A histidine in a loop of the DUF7770 domain-containing protein from Dichomitus squalens is the landmark of this site. It follows a proline and a glycine and lies near the end of a helix, and the binder facing it was an antibody Fv. Every structure and effect described here was computed, and none was measured.

Target sequence: MPVLFVRILVNMILGGRASGETSTQSVPMAHFRILLVLDDSSNSPLSIGLNSVGLVTTTGLTRMHVISRNWTHSAGTTRVLAEQDVHFIPGHALPTVDTVLNLLVGNKRHHYMLHASGSGCRYWTKVVLQDLIRAGYMAPGSDSIVATIKDEIAKANPQILMLADAEGTFF

Starting Fv: VH: EVQLVQSGAEVKKPGASVKVSCKASGYTFTSDFIYWVRQAPGQGLEWIGEIYPGTGNTNFNEKFKSRATLTVDTSTSTAYLELSSLRSEDTAVYYCARAAPLSYWGQGTLVTVSS VL: DIQMTQSPSSLSASVGDRVTITCKASQNIHKVVAWFQQKPGKAPKGLIRSANTLESGVPSRFSGSGSGTDFTLTISSLQPEDFATYYCQQTFRYPTTFGQGTKVEIK

Folding the sequences together gives this model.
């Protein structure tokens, strides 16, 4: 199934880690994730969600969730803070879902620990885009959109705790 | 200024091979796909395949996959198409092009296959 | 493979005419279509990407439209330099494929 484009989706979440202790309960924070958009039509929406989800708060261990969705925008009670589309290079056939997933697994993007600060989803998102750039699917510099989105969210939403940029670790 | 400059015309006999070069300049050669298209006399355009010079990865039209080889030499910023086991229906102009932007094509290389 | 079928195969028109060329895909390709112009003896030139986005330096008289399976290239006021053959191309799936071409002749 060809991927039409990548959508970066940023949701407001309440502060805390996937399991164990919460560091600041009920603090609104921003969580970045990726949709591989397969169909963005209103009558047949389809995407594959890629999300680095915290599992162990003491080590920062995450799990990469890969979930098929019958929507291309977040729904329900989760507030969407930003959506930005990143397009593939024109004149080149689109990568398939399998091509993208094999690239990410081959580069060990499913083995990721957050920084000790608890930050790292923006870095994970940037690295996924960098993999697509290095494979030739996206133009150089397409990963700069992550910093742009962060700055726009922080400006528009002073109530959101925006952790400092921090790099997690791929293992 | 971006340019793709191809090697000169070739005349070949059936069963032979041909290797067409495409020298790129004016951009970072390893950062964009090069694809190959041919056009038989009086006919339309046919995609042969592509190569990403940054990794050497290739994708082919299945029609050509068994006979076509795509390579690059990053030290000279040159892409190559080699087509083996030539037949008369392989007579065409062969083009290289960048994937983006769509406007950068080589000038074409006429390959004539005749006995 | 995805077949791209252009119509008409050829047309004749006068300078100043509105020209419409259509391209039909054998399956849904969303907006993943490019349009090219080719003059005799020359390499093709990209006009439009993503169904409706003009490439840099392309005159505004060229426009593209469509989604799904049906796509259109329009030249709003034909000029003498627009004598050429026009091709659509899909890049949705491998192998990428071209339409058979539409030759535009100016009377």
């Amino acid at each position: 199934m060809p991927v039409l484009f990548v959508r970066i989706l940023v949701n407001m979440i309440l502060g805390g880690r996937a399991s164990g202790e919460t560091s600041t309960q009920s603090v609104p924070m921003a969580h970045f994730r990726i949709l591989l958009v397969l169909d963005d039509s209103s009558n047949s929406p389809l995407s594959i969600g890629l999300n680095s989800v915290g599992l162990v708060t003491t080590t920062g261990l995450t799990r990469m969730h890969v979930i098929s969705r019958n929507w291309t925008h977040s729904a329900g009670t989760t507030r969407v803070l930003a959506e930005q589309d990143v397009h593939f290079i024109p004149g080149h056939a689109l990568p398939t879902v399998d091509t993208v997933l094999n690239l990410l697994v081959g580069n060990k993007r499913h083995h990721y620990m957050l920084h000790a600060s608890g930050s790292g989803c923006r870095y994970w998102t940037k690295v996924v885009l960098q993999d697509l750039i290095r494979a030739g699917y996206m133009a150089p510099g397409s990963d700069s959109i992550v910093a742009t989105i962060k700055d726009e969210i922080a400006k528009a939403n002073p109530q959101i705790l925006m952790l400092a940029d921090a790099e997690g670790t791929f293992f | 200024e971006v340019q793709l400059v191809q090697s000169g015309a070739e005349v070949k006999k059936p069963g032979a091979s041909v290797k067409v070069s495409c020298k790129a300049s004016g951009y970072t050669f390893t950062s964009d796909f090069i694809y190959w298209v041919r056009q038989a006399p009086g006919q339309g355009l046919e995609w042969i395949g592509e190569i990403y010079p940054g990794t050497g990865n290739t994708n082919f039209n299945e029609k050509f996959k068994s006979r076509a080889t795509l390579t690059v030499d990053t030290s000279t910023s040159t892409a190559y198409l080699e087509l083996s086991s030539l037949r008369s229906e392989d007579t065409a102009v062969y083009y290289c092009a960048r994937a983006a932007p769509l406007s950068y094509w080589g000038q074409g290389t006429l390959v004539t296959v005749s006995s | 493979d995805i077949q791209m079928t252009q119509s008409p195969s050829s047309l004749s028109a006068s300078v100043g005419d509105r020209v419409t060329i259509t391209c039909k895909a054998s399956q849904n390709i969303h907006k993943v279509v490019a349009w090219f112009q080719q003059k005799p003896g020359k390499a093709p030139k990209g006009l439009i990407r993503s169904a409706n986005t003009l490439e840099s330096g392309v005159p505004s008289r060229f426009s593209g439209s469509g989604s799904g399976t049906d796509f259109t290239l329009t030249i709003s006021s034909l000029q003498p330099e627009d004598f050429a053959t026009y091709y659509c191309q899909q890049t949705f799936r491998y192998p990428t494929t071209f339409g058979q071409g539409t030759k535009v002749e100016i009377k």

Numbering runs sequentially along each chain. Binder residues carry a VH or VL label, and unlabelled residues belong to the target. At the start, both antibody chains met the loop from P90 to L94, which holds that histidine, H92. VH also reached R134 and A135 in the helix and G136 just beyond it, while VL reached P2 and L4.

## Mutant 1: VH F33G

VH F33, in CDR-H1, rested against H92 and G136. Replacing it with glycine was computed to be strongly unfavorable, and the starting design remained the current lead. No reliable binding pose emerged. The ring had spanned the loop and the region after the helix, and removing it probably left a gap between them.

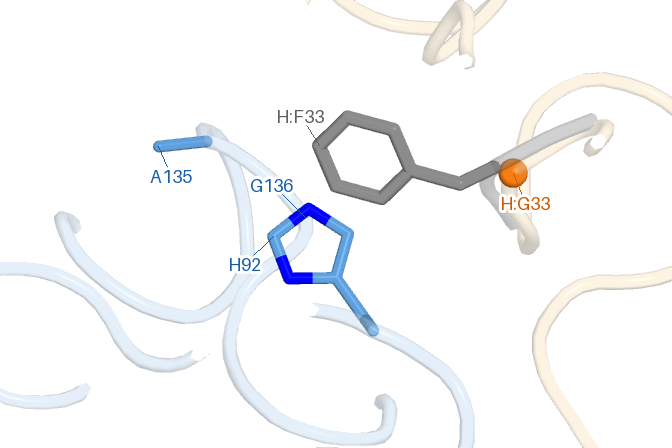
VH F33G near H92, A135 and G136, overlaid on the earlier design's pose, with the old side chain gray, the new one orange and target residues blue. Only one of the repeated predictions is pictured each time, with dashes for its possible hydrogen bonds; the text counts only contacts that most of the models share.

## Mutant 2: VL V32R

In CDR-L1, VL V32 touched only L94. Arginine here was predicted to boost binding, and this mutant became the current lead. VL R32 kept the L94 contact and added hydrogen bonds to the backbone of I89 and H92, while VH A99 gained a backbone hydrogen bond with G91. Arginine's long stem can lie against a leucine while its guanidinium group donates to backbone carbonyls, which likely explains the gain.

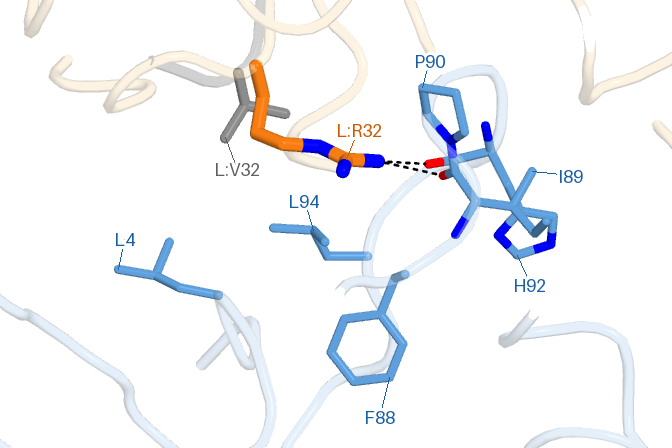
VL V32R beside I89, P90, H92 and L94.

## Mutant 3: VL R32F/T91N

This pair replaced VL R32, with its backbone bonds and L94 contact, and VL T91 in CDR-L3, which now hydrogen-bonded to the P90 backbone. The result was a large predicted loss, so neither replacement was kept. VL F32 lay against L4 and L94, and VL N91 against H92, but the old hydrogen bonds at both positions were gone, as was that of VH A99. Nonpolar contact apparently could not make up for them, though the pair did not reveal each replacement's share.

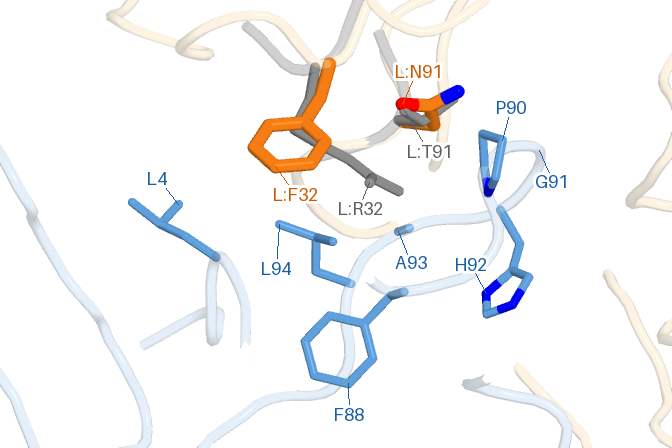
VL R32F/T91N with L4, P90, H92 and L94.

## Mutant 4: VH A99E, VL T91N

VH A99, in CDR-H3, sat against G91 and H92 and shared a backbone hydrogen bond with G91. It was replaced together with VL T91, the partner of the P90 backbone. The mutant badly underperformed the current lead in silico and was dropped. It could not be placed confidently on the target. A charged glutamate may fit poorly where alanine lay so close to the loop, but VL T91N could also have been responsible.

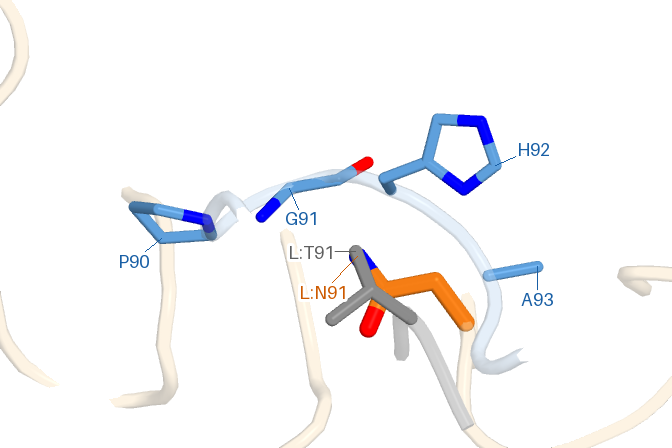
VL T91N near P90, G91, H92 and A93.

## Mutant 5: VH Y52D/T55L

Both positions lie in CDR-H2. VH Y52 covered R134, A135 and G136 and hydrogen-bonded to the R134 backbone, whereas VH T55 only grazed R134. The pair was predicted to diminish binding sharply and was discarded. The modelled pose was too uncertain to assign contacts. Trading a broad ring for a short, charged aspartate is a plausible cause, although it was not tested alone.

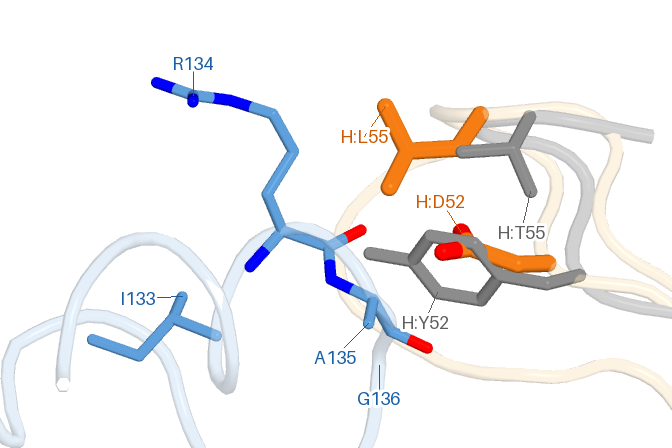
VH Y52D/T55L next to R134, A135 and G136.

## Mutant 6: VH F33W, VL T91V

Here the VH F33 ring on H92 and G136 was enlarged, and VL T91 gave up the hydroxyl available for bonding to P90. A predicted gain followed, and both replacements entered the current lead. VH W33 retained the old contacts and added hydrogen bonding to H92 and the G136 backbone, while VL V91 settled against G91. Tryptophan offers more surface than phenylalanine and an NH donor, which may suit this partly polar spot. The credit nevertheless belongs to the pair.

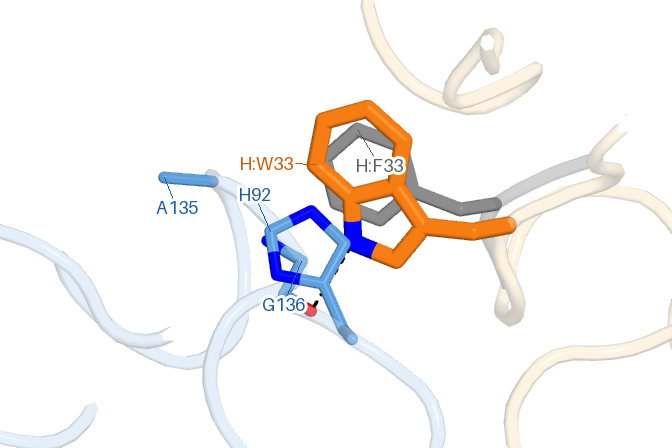
VH F33W with H92, A135 and G136.

## Mutant 7: VL V91Y

VL V91 contacted just G91. Tyrosine in its place was computed to be unfavorable, leaving the current lead unchanged. The ring spread over P90, G91 and H92, but VH A99 lost both its contact and its backbone bond with G91. In this background, the larger side chain may have nudged the loop away from CDR-H3.

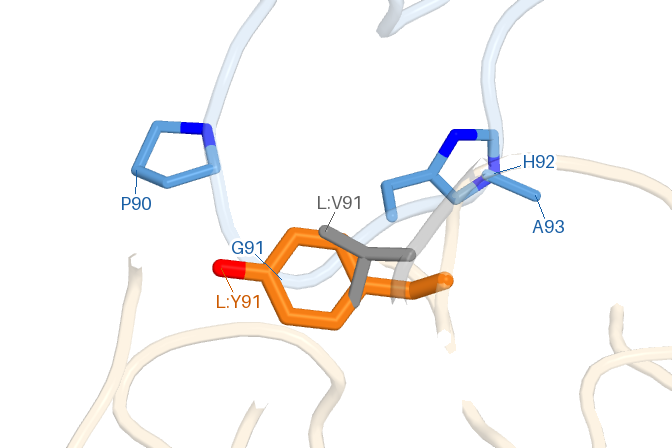
VL V91Y against P90, G91, H92 and A93.

## Mutant 8: VH Y52F, VL R49P

By this stage VH Y52 rested on A135 and G136 without a hydrogen bond, and the framework residue VL R49 touched P90. Replacing both made little predicted difference, and neither was carried forward. VH F52 and VL P49 kept the same partners. Elsewhere, CDR-H3 lost contacts with P90 and G91, while VH W33 reached Y137 and VL F92 reached L4. The tyrosine hydroxyl therefore looked dispensable, unless opposing effects cancelled.

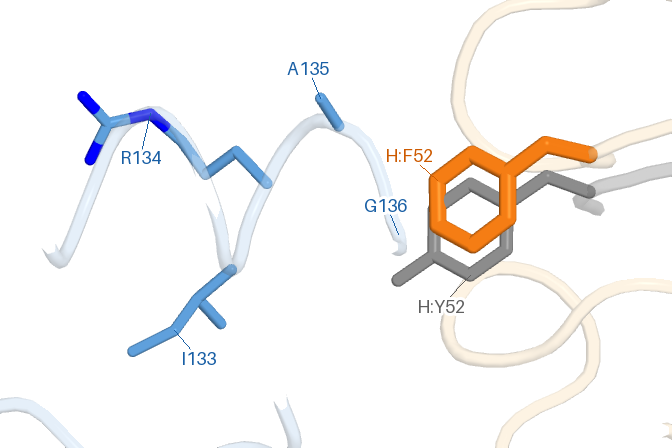
VH Y52F beside R134, A135 and G136.

## Mutant 9: VH T55L/S103A, VL V91Y/R93S

VH T55 brushed R134, and VH S103 in CDR-H3 had no consistent target contact. In CDR-L3, VL V91 touched G91 and VL R93 lay against P2. The combined mutant outperformed the current lead in silico and took its place, with all four replacements retained.

VH L55 now leaned on R134 and A135, and VL Y91 covered G91, H92 and A93. VL S93 scarcely reached P2, and VH A103 still made no steady contact. Hydrogen bonds appeared from VH N57 to the A135 backbone and from VH N59 to Y137, although VH A99 let go of G91. A closer fit of CDR-H2 around the helix end may have paid for that loss. Since VL V91Y alone had been unfavorable, the gain apparently depended on its companions, none of which was isolated.

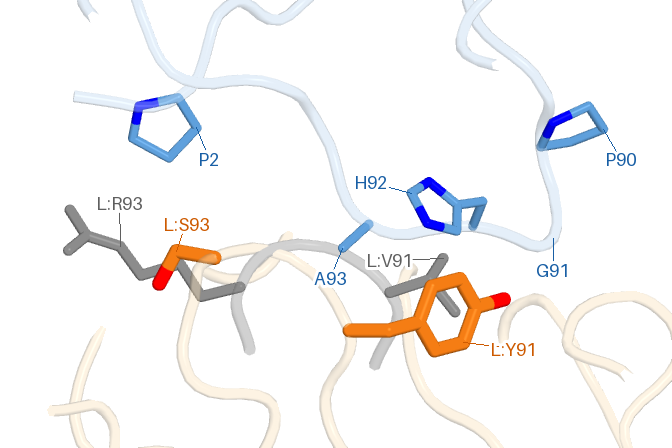
VL V91Y/R93S with P2, G91, H92 and A93.

## Mutant 10: VL R32K

In the current lead, VL R32 bonded to the H92 backbone and lay along L94. Lysine was computed to be highly unfavorable and was not adopted. It preserved the positive charge and the L94 contact but missed the backbone bond, and the hydrogen bonds of VH N57 and VH N59 also disappeared. This suggests that arginine's reach and hydrogen-bonding geometry mattered more than its charge.

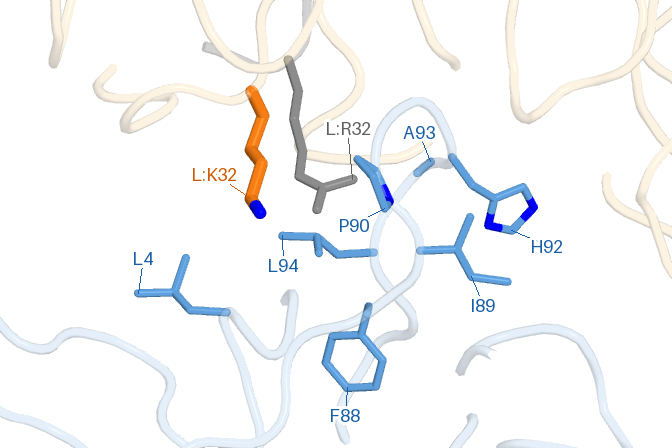
VL R32K near I89, H92 and L94.

## Mutant 11: VL R32Y

The same arginine, bridging the H92 backbone and L94, was next replaced with tyrosine. The mutant underperformed in silico, so arginine stayed. VL Y32 touched L94, but its hydroxyl did not take over the backbone bond. With no other contacts changing, that missing bond is the simplest explanation.

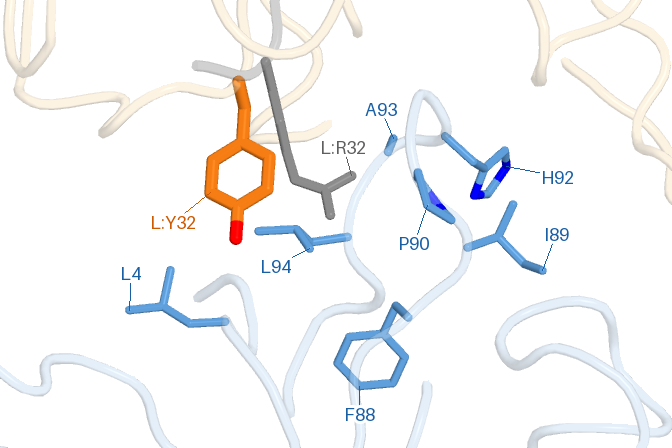
VL R32Y near I89, H92 and L94.

## Mutant 12: VH Y35N/Y52N/N59Y, VL T96N

VH Y35 in CDR-H1 skimmed H92 and A93, VH Y52 covered A135 and G136, and VH N59 bonded to Y137. VL T96 in CDR-L3 had no lasting contact. Together the replacements gave a steep predicted loss and were set aside.

VH Y59 kept a bond to Y137 and added contact with T99, and VL N96 brushed A93. However, VH N35 lost touch with the target and VH N52 hardly reached its partners. Removing aromatic surface at those positions may have outweighed the additions, but the effects could not be separated.

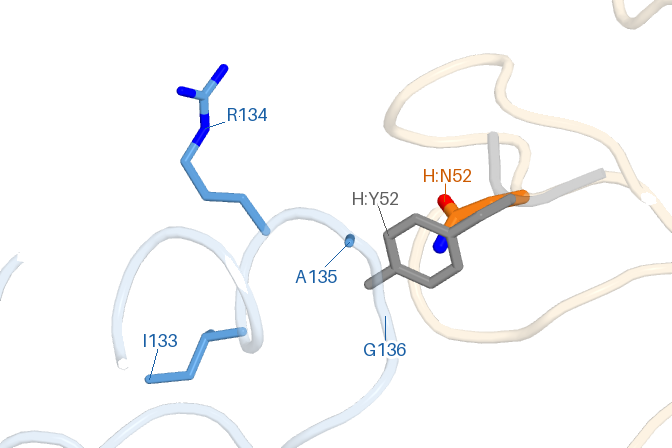
VH Y52N beside R134, A135 and G136.

## Mutant 13: VL R32F

This time phenylalanine was the only replacement, taking over from the VL R32 that engaged H92 and L94. It was predicted to diminish binding, and the current lead stood. The ring contacted L4 and L94 but could not bond to the H92 backbone. VH N57 and VH N59 lost their hydrogen bonds too, although VH Y52 and VL Y91 gained others. Again, extra nonpolar contact seemed a poor substitute for arginine's bond. The contacts do not clearly explain why lysine had fared worse than either ring.

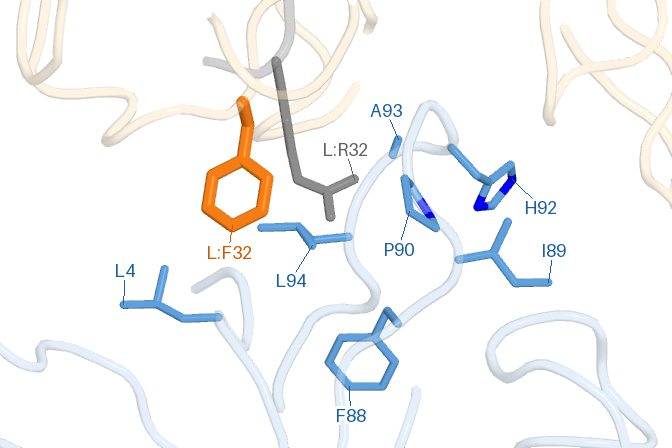
VL R32F with L4, H92 and L94.

## Mutant 14: VH E50D/Y52A/N57L, VL R32F

In CDR-H2, VH E50 touched and hydrogen-bonded to H92, VH Y52 lay over A135 and G136, and VH N57 bonded to the A135 backbone. VL R32 held the H92 backbone and L94. This combination was computed to be very unfavorable and was not kept.

The shorter VH D50 made only faint contact with H92, as did VH A52 and VH L57 with A135. VL F32 again met L4 and L94. Because the loss exceeded that of VL R32F alone, the VH replacements as a group probably added to it by loosening CDR-H2.

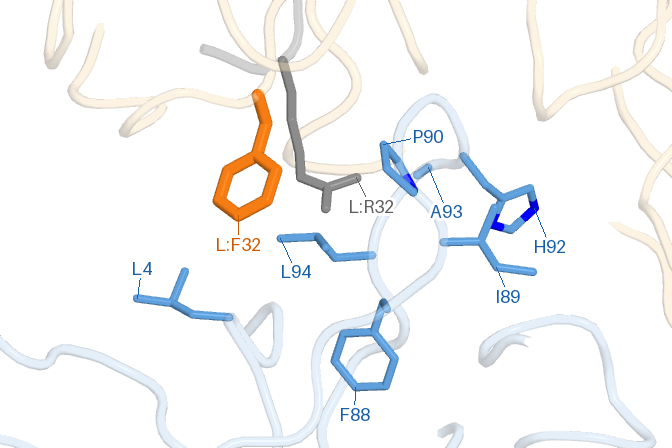
VL R32F with L4, H92 and L94.

## Mutant 15: VH W33S

VH W33 spanned H92, G136 and Y137 and hydrogen-bonded to the G136 backbone. Serine brought a large predicted loss, and tryptophan was retained. VH S33 only just reached H92, and VH E50 lost its bond to that histidine. New H92 contacts from VH D32 and VH A99 did not compensate. As with glycine earlier, a small residue seemed unable to fill the space between the loop and G136.

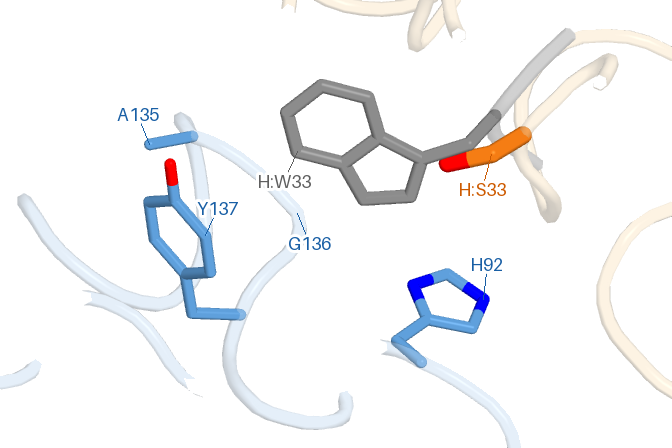
VH W33S near H92, G136 and Y137.

## What the predictions favor

The best design overall was mutant 9, carrying VH F33W/T55L/S103A and VL V32R/T91Y/R93S relative to the start. It far outperformed the starting Fv in silico, and its interface was modelled with confidence.

Final Fv: VH: EVQLVQSGAEVKKPGASVKVSCKASGYTFTSDWIYWVRQAPGQGLEWIGEIYPGLGNTNFNEKFKSRATLTVDTSTSTAYLELSSLRSEDTAVYYCARAAPLAYWGQGTLVTVSS VL: DIQMTQSPSSLSASVGDRVTITCKASQNIHKRVAWFQQKPGKAPKGLIRSANTLESGVPSRFSGSGSGTDFTLTISSLQPEDFATYYCQQYFSYPTTFGQGTKVEIK

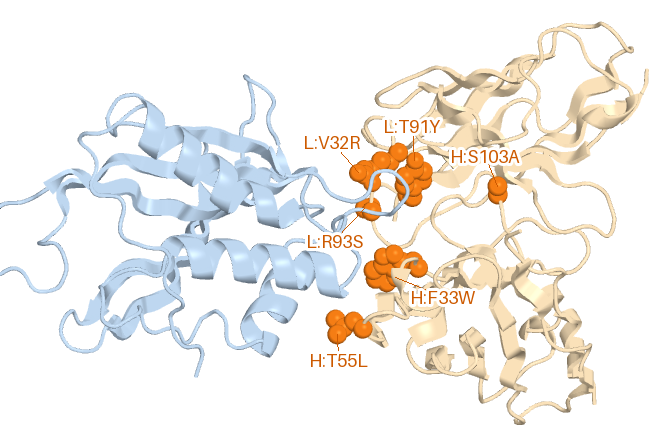
The whole final complex, with the target pale blue, the binder pale orange and side chains that differ from the start as orange spheres.

The predictions favor a binder that grips H92 from both chains. The clearest preferences are a large aromatic at VH 33, ideally tryptophan, reaching across to G136 and Y137, and arginine at VL 32, bonding to the loop backbone while lying along L94. VH E50 supplies a further hydrogen bond to H92.

Around the helix end, the models favor an aromatic at VH 52, leucine at VH 55, and polar side chains such as asparagine at VH 57 and VH 59 for the A135 backbone and Y137. That evidence is weaker, since it comes from combined replacements and modelled contacts. On the VL side, H30, F92 and Y94 cover P2, L4, A93 and L94 of the target, while tyrosine at VL 91 was favored only in combination.

The predictions argue against small residues at VH 33 and against lysine, tyrosine or phenylalanine in place of VL R32. Nonaromatic residues at VH 52, glutamate at VH 99 and asparagine at VL 91 also warrant caution, because each appeared only in combinations with large predicted losses.